# Mutating a minibinder against a Herbiconiux protein

Our target was a gluconate 2-dehydrogenase subunit 3 family protein from Herbiconiux.

Target sequence: MSGAHGGGLIGAVVDRLIPGDGHWPPGGSTVAVRFVEQAIADGGDRGAAVAAVLQGVSGLAARRGGLFAWLPVPVRDAVLGDVEAQPGWSSGFRMLYELACEGYYTDPLVEAVTRERTGFDAARPLTGMPLAPFDERLLDRVRRLPPSYRPVVR

Starting binder: MKEEELIKKIQKIQEKHQKITKLQQMFEKLVKEDDEEDDRHAEELGVGIQKLEKEYPNDLEELIKEIKKS

In silico complex, binder last:
Amino acid sequence: MSGAHGGGLIGAVVDRLIPGDGHWPPGGSTVAVRFVEQAIADGGDRGAAVAAVLQGVSGLAARRGGLFAWLPVPVRDAVLGDVEAQPGWSSGFRMLYELACEGYYTDPLVEAVTRERTGFDAARPLTGMPLAPFDERLLDRVRRLPPSYRPVVR
Amino acid sequence: MKEEELIKKIQKIQEKHQKITKLQQMFEKLVKEDDEEDDRHAEELGVGIQKLEKEYPNDLEELIKEIKKS
Repeated sequence: MSGAHGGGLIGAVVDRLIPGDGHWPPGGSTVAVRFVEQAIADGGDRGAAVAAVLQGVSGLAARRGGLFAWLPVPVRDAVLGDVEAQPGWSSGFRMLYELACEGYYTDPLVEAVTRERTGFDAARPLTGMPLAPFDERLLDRVRRLPPSYRPVVR
Repeated sequence: MKEEELIKKIQKIQEKHQKITKLQQMFEKLVKEDDEEDDRHAEELGVGIQKLEKEYPNDLEELIKEIKKS
């Protein structure tokens, strides 16, 4: 498998979308980077939208003094917030975030953290299980938190 | 469409179904921990689950269309 040639920027972005905390690894160290890279490689409207968002991140980072990955964390978060707020990029930014979230919780390191914290063994086969409806009411309880790239005011 | 190609496409859809189920169970376990760190991750996991749940019915519809075109 060839290395990810856009992985420096993509990894740095995903690190801010899903930062490491406590026992959880930062997103840029996980297969979430590969999910984003694959979406761009697959092309189409989604791939183009995600690629355009990353170009926007790079452009705004340059206006703030340099390469995104080398900017201070608050500046990186501000760049991401600016991209998310732009009408031309907001949909692609959401696609990028969704890809990162899907990929992150597929990563073996994240599965190991989940097992350690909850006892859930994601590696155990689930063959033949029916698809249960997802109870979105459980998600409502946590949706009021700001995204990780925007600091929580205490 | 060759039988082999159809089987592979069906297998990919089955894998997505299994992934959704696995992630849903992971989500339920994280929510039970009732911990601020885990709440952030439960929200992020939910975003991933919702993405997959939106895709799954469309994937099935596209497969059916491909079969009918054959």

Every structure and outcome here is a computed prediction, untested by experiment.

## Round 1: K19F and E44N

We began with a pair of mutations. Binder Lys19 formed a salt bridge with target Glu102 and a hydrogen bond with Thr106. Binder Glu44 lay against the target's Ile18, Cys101 and Tyr105, hydrogen-bonding to Tyr105 and Ser148.

The pair was predicted to bind worse, so the starting design remained our incumbent, the best so far. The binder shifted, Phe19 settled against target Cys101 and Glu102, and Asn44 only grazed Pro19 and Tyr97. Either mutation could have been responsible.

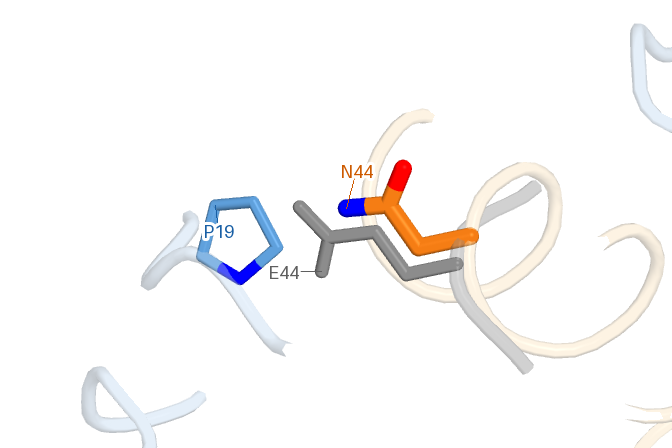
E44N near target Pro19, with the old binder overlaid on the new pose; in close-ups, old side chains are gray, new ones orange and target residues blue. These views use one predicted model apiece and draw its polar contacts as dashes; the text counts only contacts that most of the models share.

## Round 2: F27A

Binder Phe27 rested on a hydrophobic target patch of Phe134, Leu138 and Leu139. With alanine there, predicted binding was about the same, and ties left the incumbent in place. Ala27 reached only Phe134, so the large ring apparently mattered less than its contacts suggested.

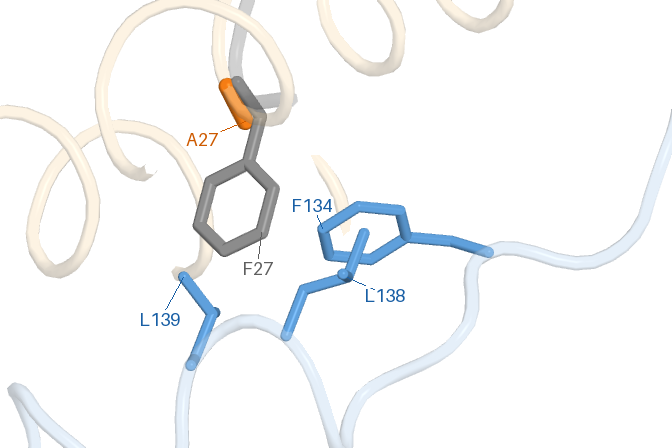
F27A beside target Phe134, Leu138 and Leu139.

## Round 3: Q24M and L45I

Binder Gln24 touched target Phe134 and hydrogen-bonded to the backbone of Ala132, while binder Leu45 leaned on target Tyr105. Together, the mutations were expected to reduce affinity and were dropped. Both new side chains kept their aromatic neighbors, but methionine could not supply the hydrogen bond, one possible cause.

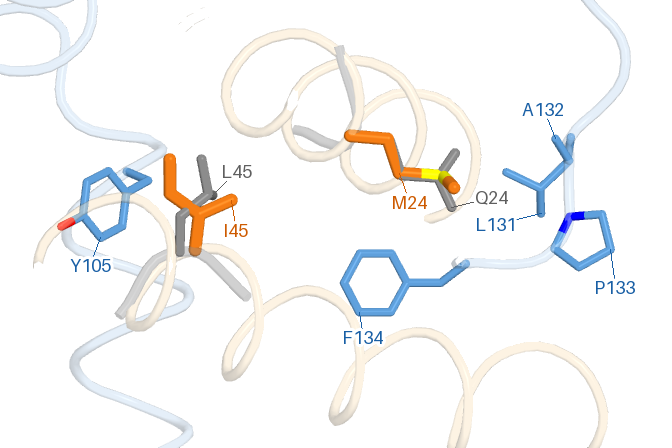
Q24M and L45I with target Tyr105, Ala132 and Phe134.

## Round 4: Q24Y

Next, binder Gln24, with its bond to target Ala132, changed alone. The result was a poorer predicted binder. Tyr24 still touched target Phe134 but bonded to the backbone of Asp135 instead. Notice that both replacements lost the Ala132 bond, which suggests that this particular partner mattered.

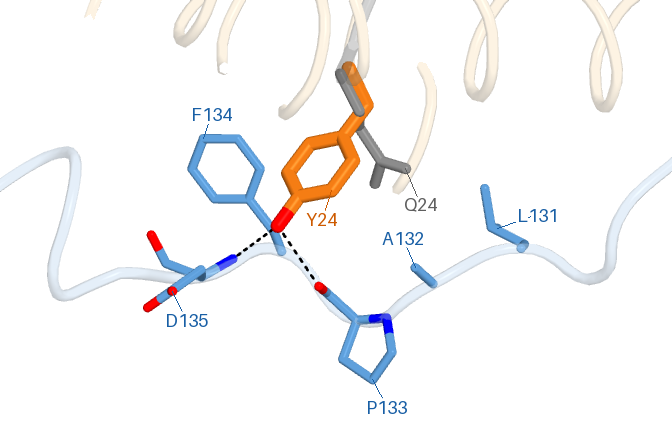
Q24Y near target Ala132, Phe134 and Asp135.

## Round 5: F27Y and E55V

Binder Phe27 covered the patch around target Phe134, and binder Glu55 paired with target Arg46. Changing both brought a large predicted loss. The binder could not be placed reliably, so we had no new contacts to read. A hydroxyl among hydrophobic groups, a missing salt bridge, or both might have been to blame.

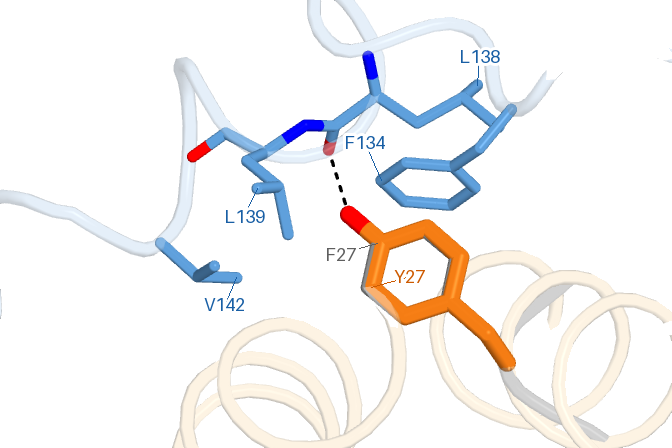
F27Y with target Phe134, Leu138, Leu139 and Val142.

## Round 6: E44D

Here we shortened binder Glu44, which bonded to target Tyr105 and Ser148. Predicted affinity hardly moved. Asp44 stayed against target Cys101 and Tyr105 and found a hydrogen bond to Tyr97, so the original bonds seemed replaceable.

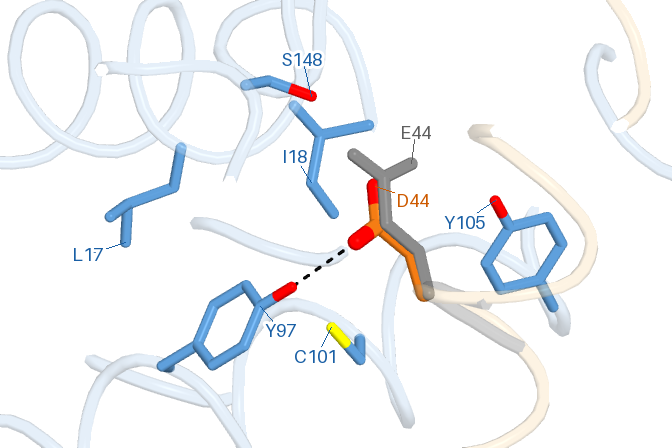
E44D among target Tyr97, Cys101, Tyr105 and Ser148.

## Round 7: E28Q and E44M

Binder Glu28 merely brushed target Leu138, while binder Glu44 still sat among target Ile18, Cys101 and Tyr105. This pair was predicted to bind better, and it became the incumbent.

Gln28 remained peripheral, and Met44 kept those neighbors without the hydrogen bonds. A flexible, nonpolar side chain plausibly suited this pocket better than a carboxylate, which is costly to take out of water. Neither mutation was tried alone, though, so the credit belongs to the pair.

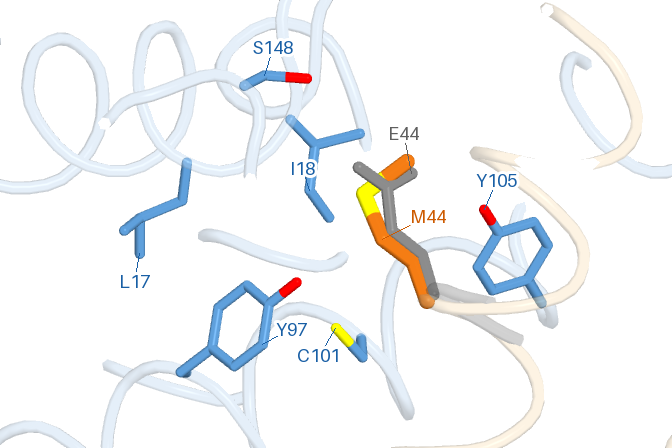
E44M among target Ile18, Cys101 and Tyr105.

## Round 8: L52A

Binder Leu52 lay against target Glu102. Trimming it to alanine made predicted binding weaker. Ala52 scarcely reached that glutamate, and binder Lys22 lost its salt bridge to target Glu111. Leucine's bulk may have helped seat the binder's helices.

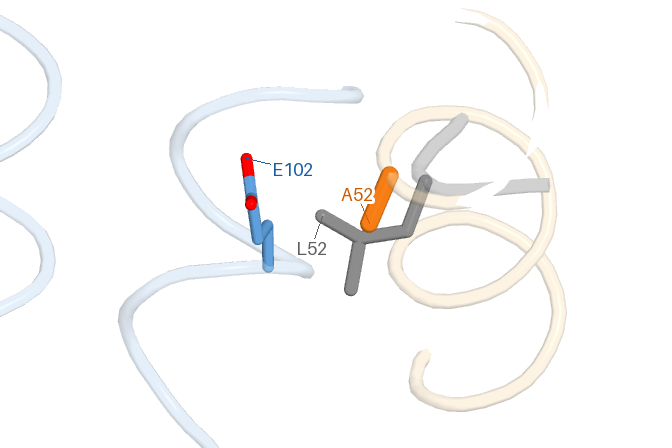
L52A beside target Glu102.

## Round 9: K19L

We returned to binder Lys19, which touched target Thr106 and paired with Glu102. Leucine left predicted binding essentially unchanged. It kept only the Thr106 contact, so the salt bridge appeared dispensable.

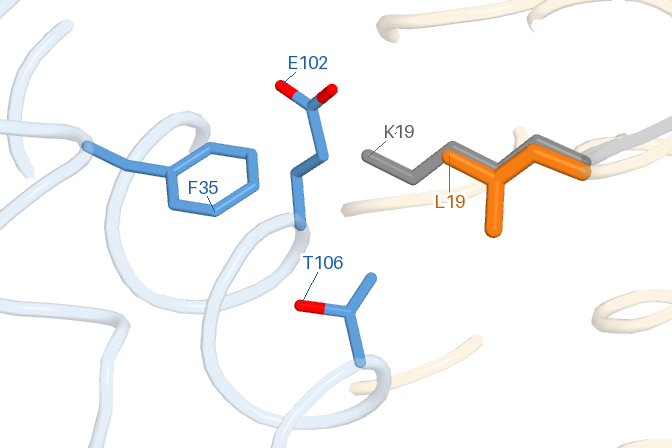
K19L near target Phe35, Glu102 and Thr106.

## Round 10: I20H and L30M

Binder Ile20 met target Leu131, and binder Leu30 met target Trp24. The double mutant was a predicted loss. Met30 held on to the tryptophan, but His20 had no stable partner, and binder His17 lost its hydrogen bond to the Leu131 backbone. A polar ring may have fitted poorly against that leucine, although its effect was not isolated.

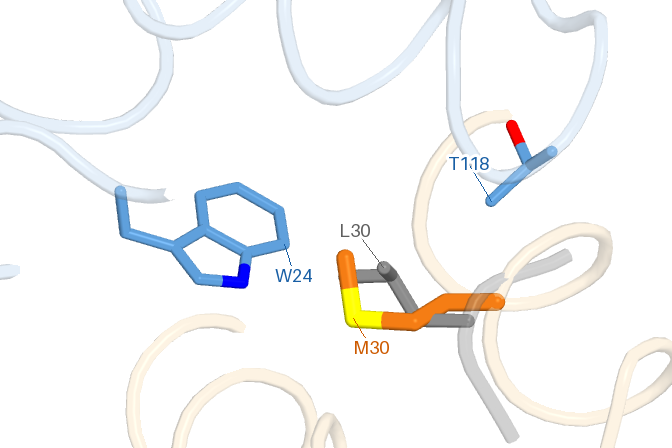
L30M near target Trp24 and Thr118.

## Round 11: D38L

Binder Asp38 formed a salt bridge with target Arg117. Replacing it with leucine was expected to enhance affinity, and this design took over as incumbent.

Leu38 packed against both Arg117 and target Trp24, while binder Leu30 and Glu37 stopped packing on that tryptophan. Why give up a charge pair? Exposed salt bridges compete with water, and covering an aromatic ring and arginine's hydrocarbon stem was probably worth more.

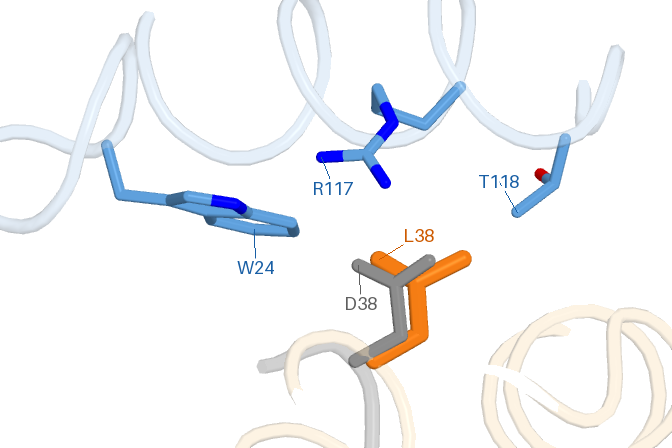
D38L with target Trp24, Arg117 and Thr118.

## Round 12: K51S

Binder Lys51 stretched over target Glu98 and Leu99 and paired with Glu102, despite the like charge of nearby Arg46. The serine version was predicted to bind worse. Ser51 hydrogen-bonded to Glu98 but lost the rest, suggesting that lysine's reach and charge outweighed any repulsion.

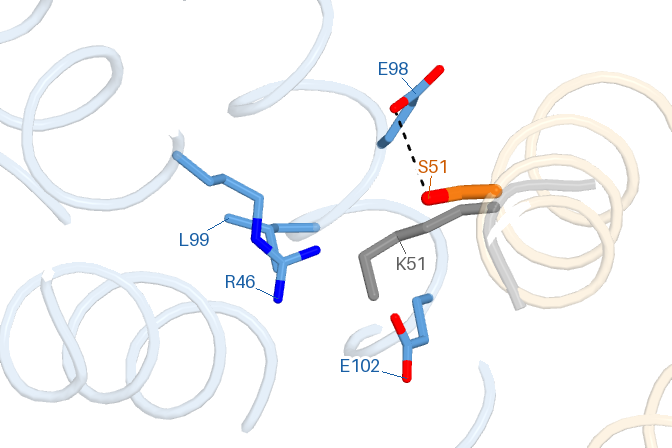
K51S among target Arg46, Glu98, Leu99 and Glu102.

## Round 13: E55Q and N58D

Binder Glu55 had its salt bridge to target Arg46, whereas binder Asn58 had no regular partner. Predicted binding was weaker with the two mutations. Gln55 only skimmed the arginine, and Asp58 stayed unengaged. The lost charge pair was the likelier cause, though the two were not separated.

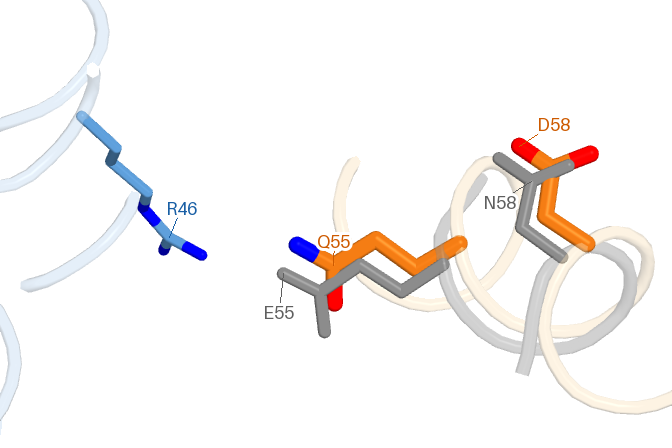
E55Q and N58D with target Arg46.

## Round 14: R40A

Binder Arg40 was paired with target Asp21. Alanine gave a comparable predicted binder, though it did little more than brush target Leu145. This salt bridge, too, seemed to add little.

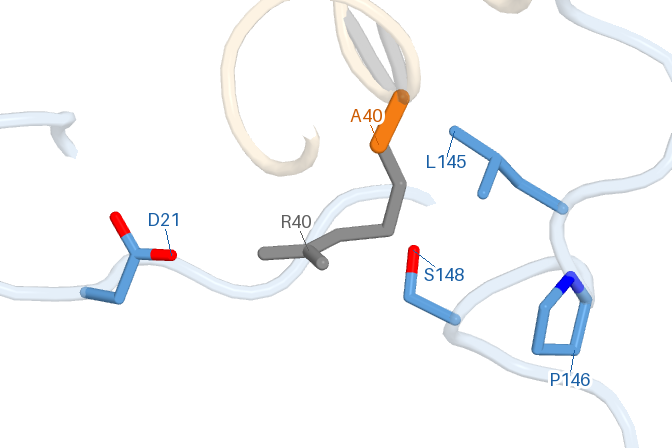
R40A near target Asp21 and Leu145.

## Round 15: A42V

Binder Ala42 just reached target Val142. Valine brought neither a predicted gain nor a loss. It made no lasting target contact, so its extra bulk presumably covered nothing useful.

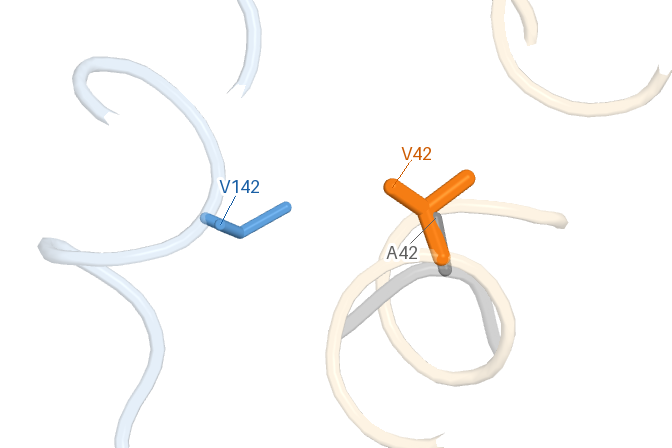
A42V near target Val142.

## Round 16: K19L

This mutation came up again, now with Leu38 in the binder and Lys19 still beside target Glu102 and Thr106. Once more, predicted affinity held level. Leu19 touched only Thr106, reinforcing the impression that the charge was optional.

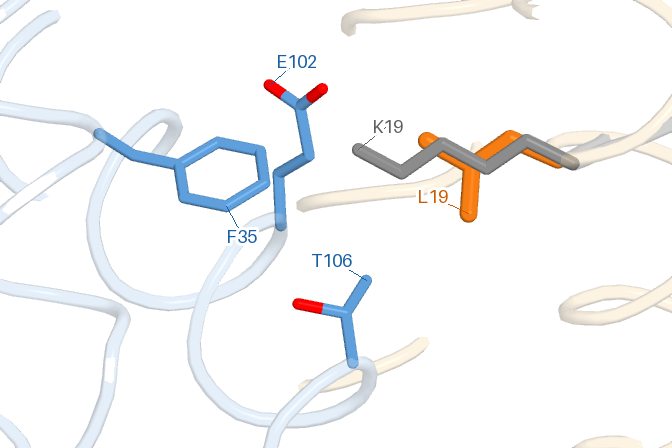
K19L with target Phe35, Glu102 and Thr106.

## Round 17: G46K

Binder Gly46 lay at the fringe of target Phe134 and Leu139. With lysine, the design was predicted to bind about as well. The binder shifted and Lys46 found no consistent partner, so the contacts offered no clear explanation.

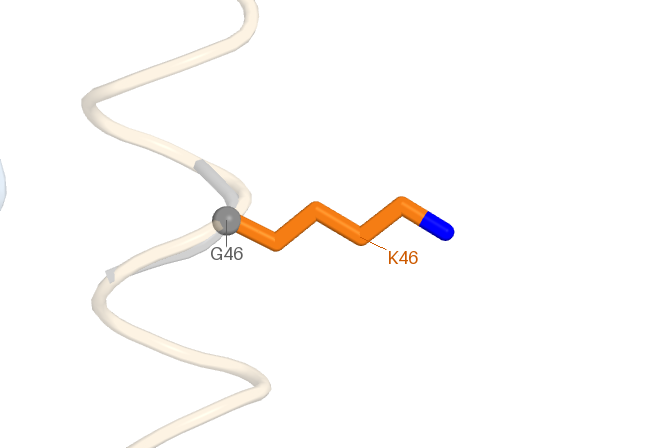
G46K, with the old binder overlaid on the new pose and no target residue near enough to draw.

## Round 18: V47A and K51S

Binder Val47 sat against target Tyr97, Glu98 and Cys101, and binder Lys51 paired with target Glu102. Shrinking both was expected to reduce affinity. Ala47 kept its neighbors, and Ser51 hydrogen-bonded to target Arg46 and Glu102. K51S alone had already been a predicted loss, so the missing lysine could have been explanation enough.

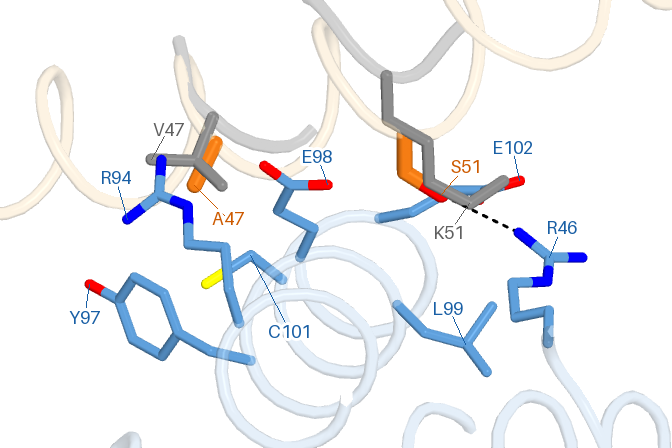
V47A and K51S with target Arg46, Tyr97, Glu98, Cys101 and Glu102.

## Round 19: K29M

Binder Lys29 lay along target Thr118 and Phe120. Methionine made no real difference to predicted binding. It kept both contacts, which probably depended on the length of the side chain more than its charge.

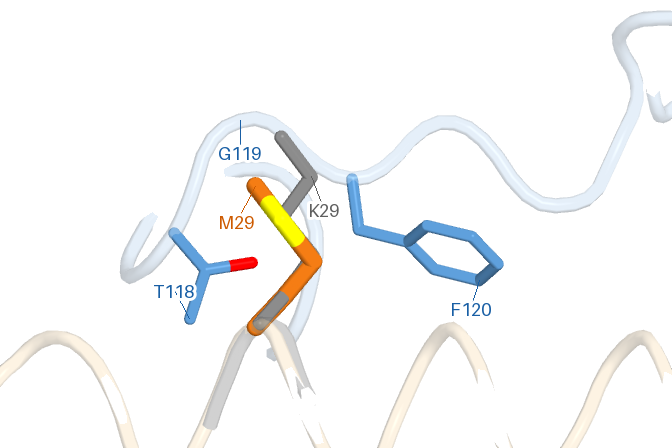
K29M beside target Thr118 and Phe120.

## What this target wants

The best design was the incumbent from round 11, carrying E28Q, E44M and D38L. It was a better predicted binder than the start, with a confidently modelled interface.

Final binder: MKEEELIKKIQKIQEKHQKITKLQQMFQKLVKEDDEELDRHAEMLGVGIQKLEKEYPNDLEELIKEIKKS

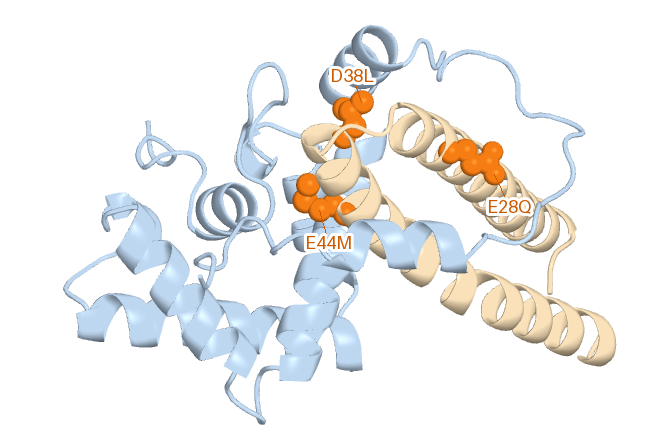
The final complex, with the target pale blue, the binder pale orange and the mutated side chains as orange spheres.

So what should we take away? The predictions favored nonpolar packing from the binder's second helix: Leu38 against target Trp24 and Arg117, the bulk of Leu52 by target Glu102 and, with shared credit, Met44 among target Ile18, Cys101 and Tyr105. Binder Leu23, Met26 and His41 also surrounded Tyr105, but were never varied.

Among polar contacts, they favored keeping binder Gln24 for the target's Ala132 backbone and a long, positive Lys51 for target Glu102. Evidence from paired mutations also supported binder Glu55 opposite target Arg46, and a hydrophobic residue at binder position 20 against target Leu131. The charges at binder positions 19, 29 and 40 looked optional, and extra bulk at 42 or 46 brought no predicted gain.

The predictions argued against shortening binder residues 51 or 52, replacing Gln24 and, above all, combining F27Y with E55V.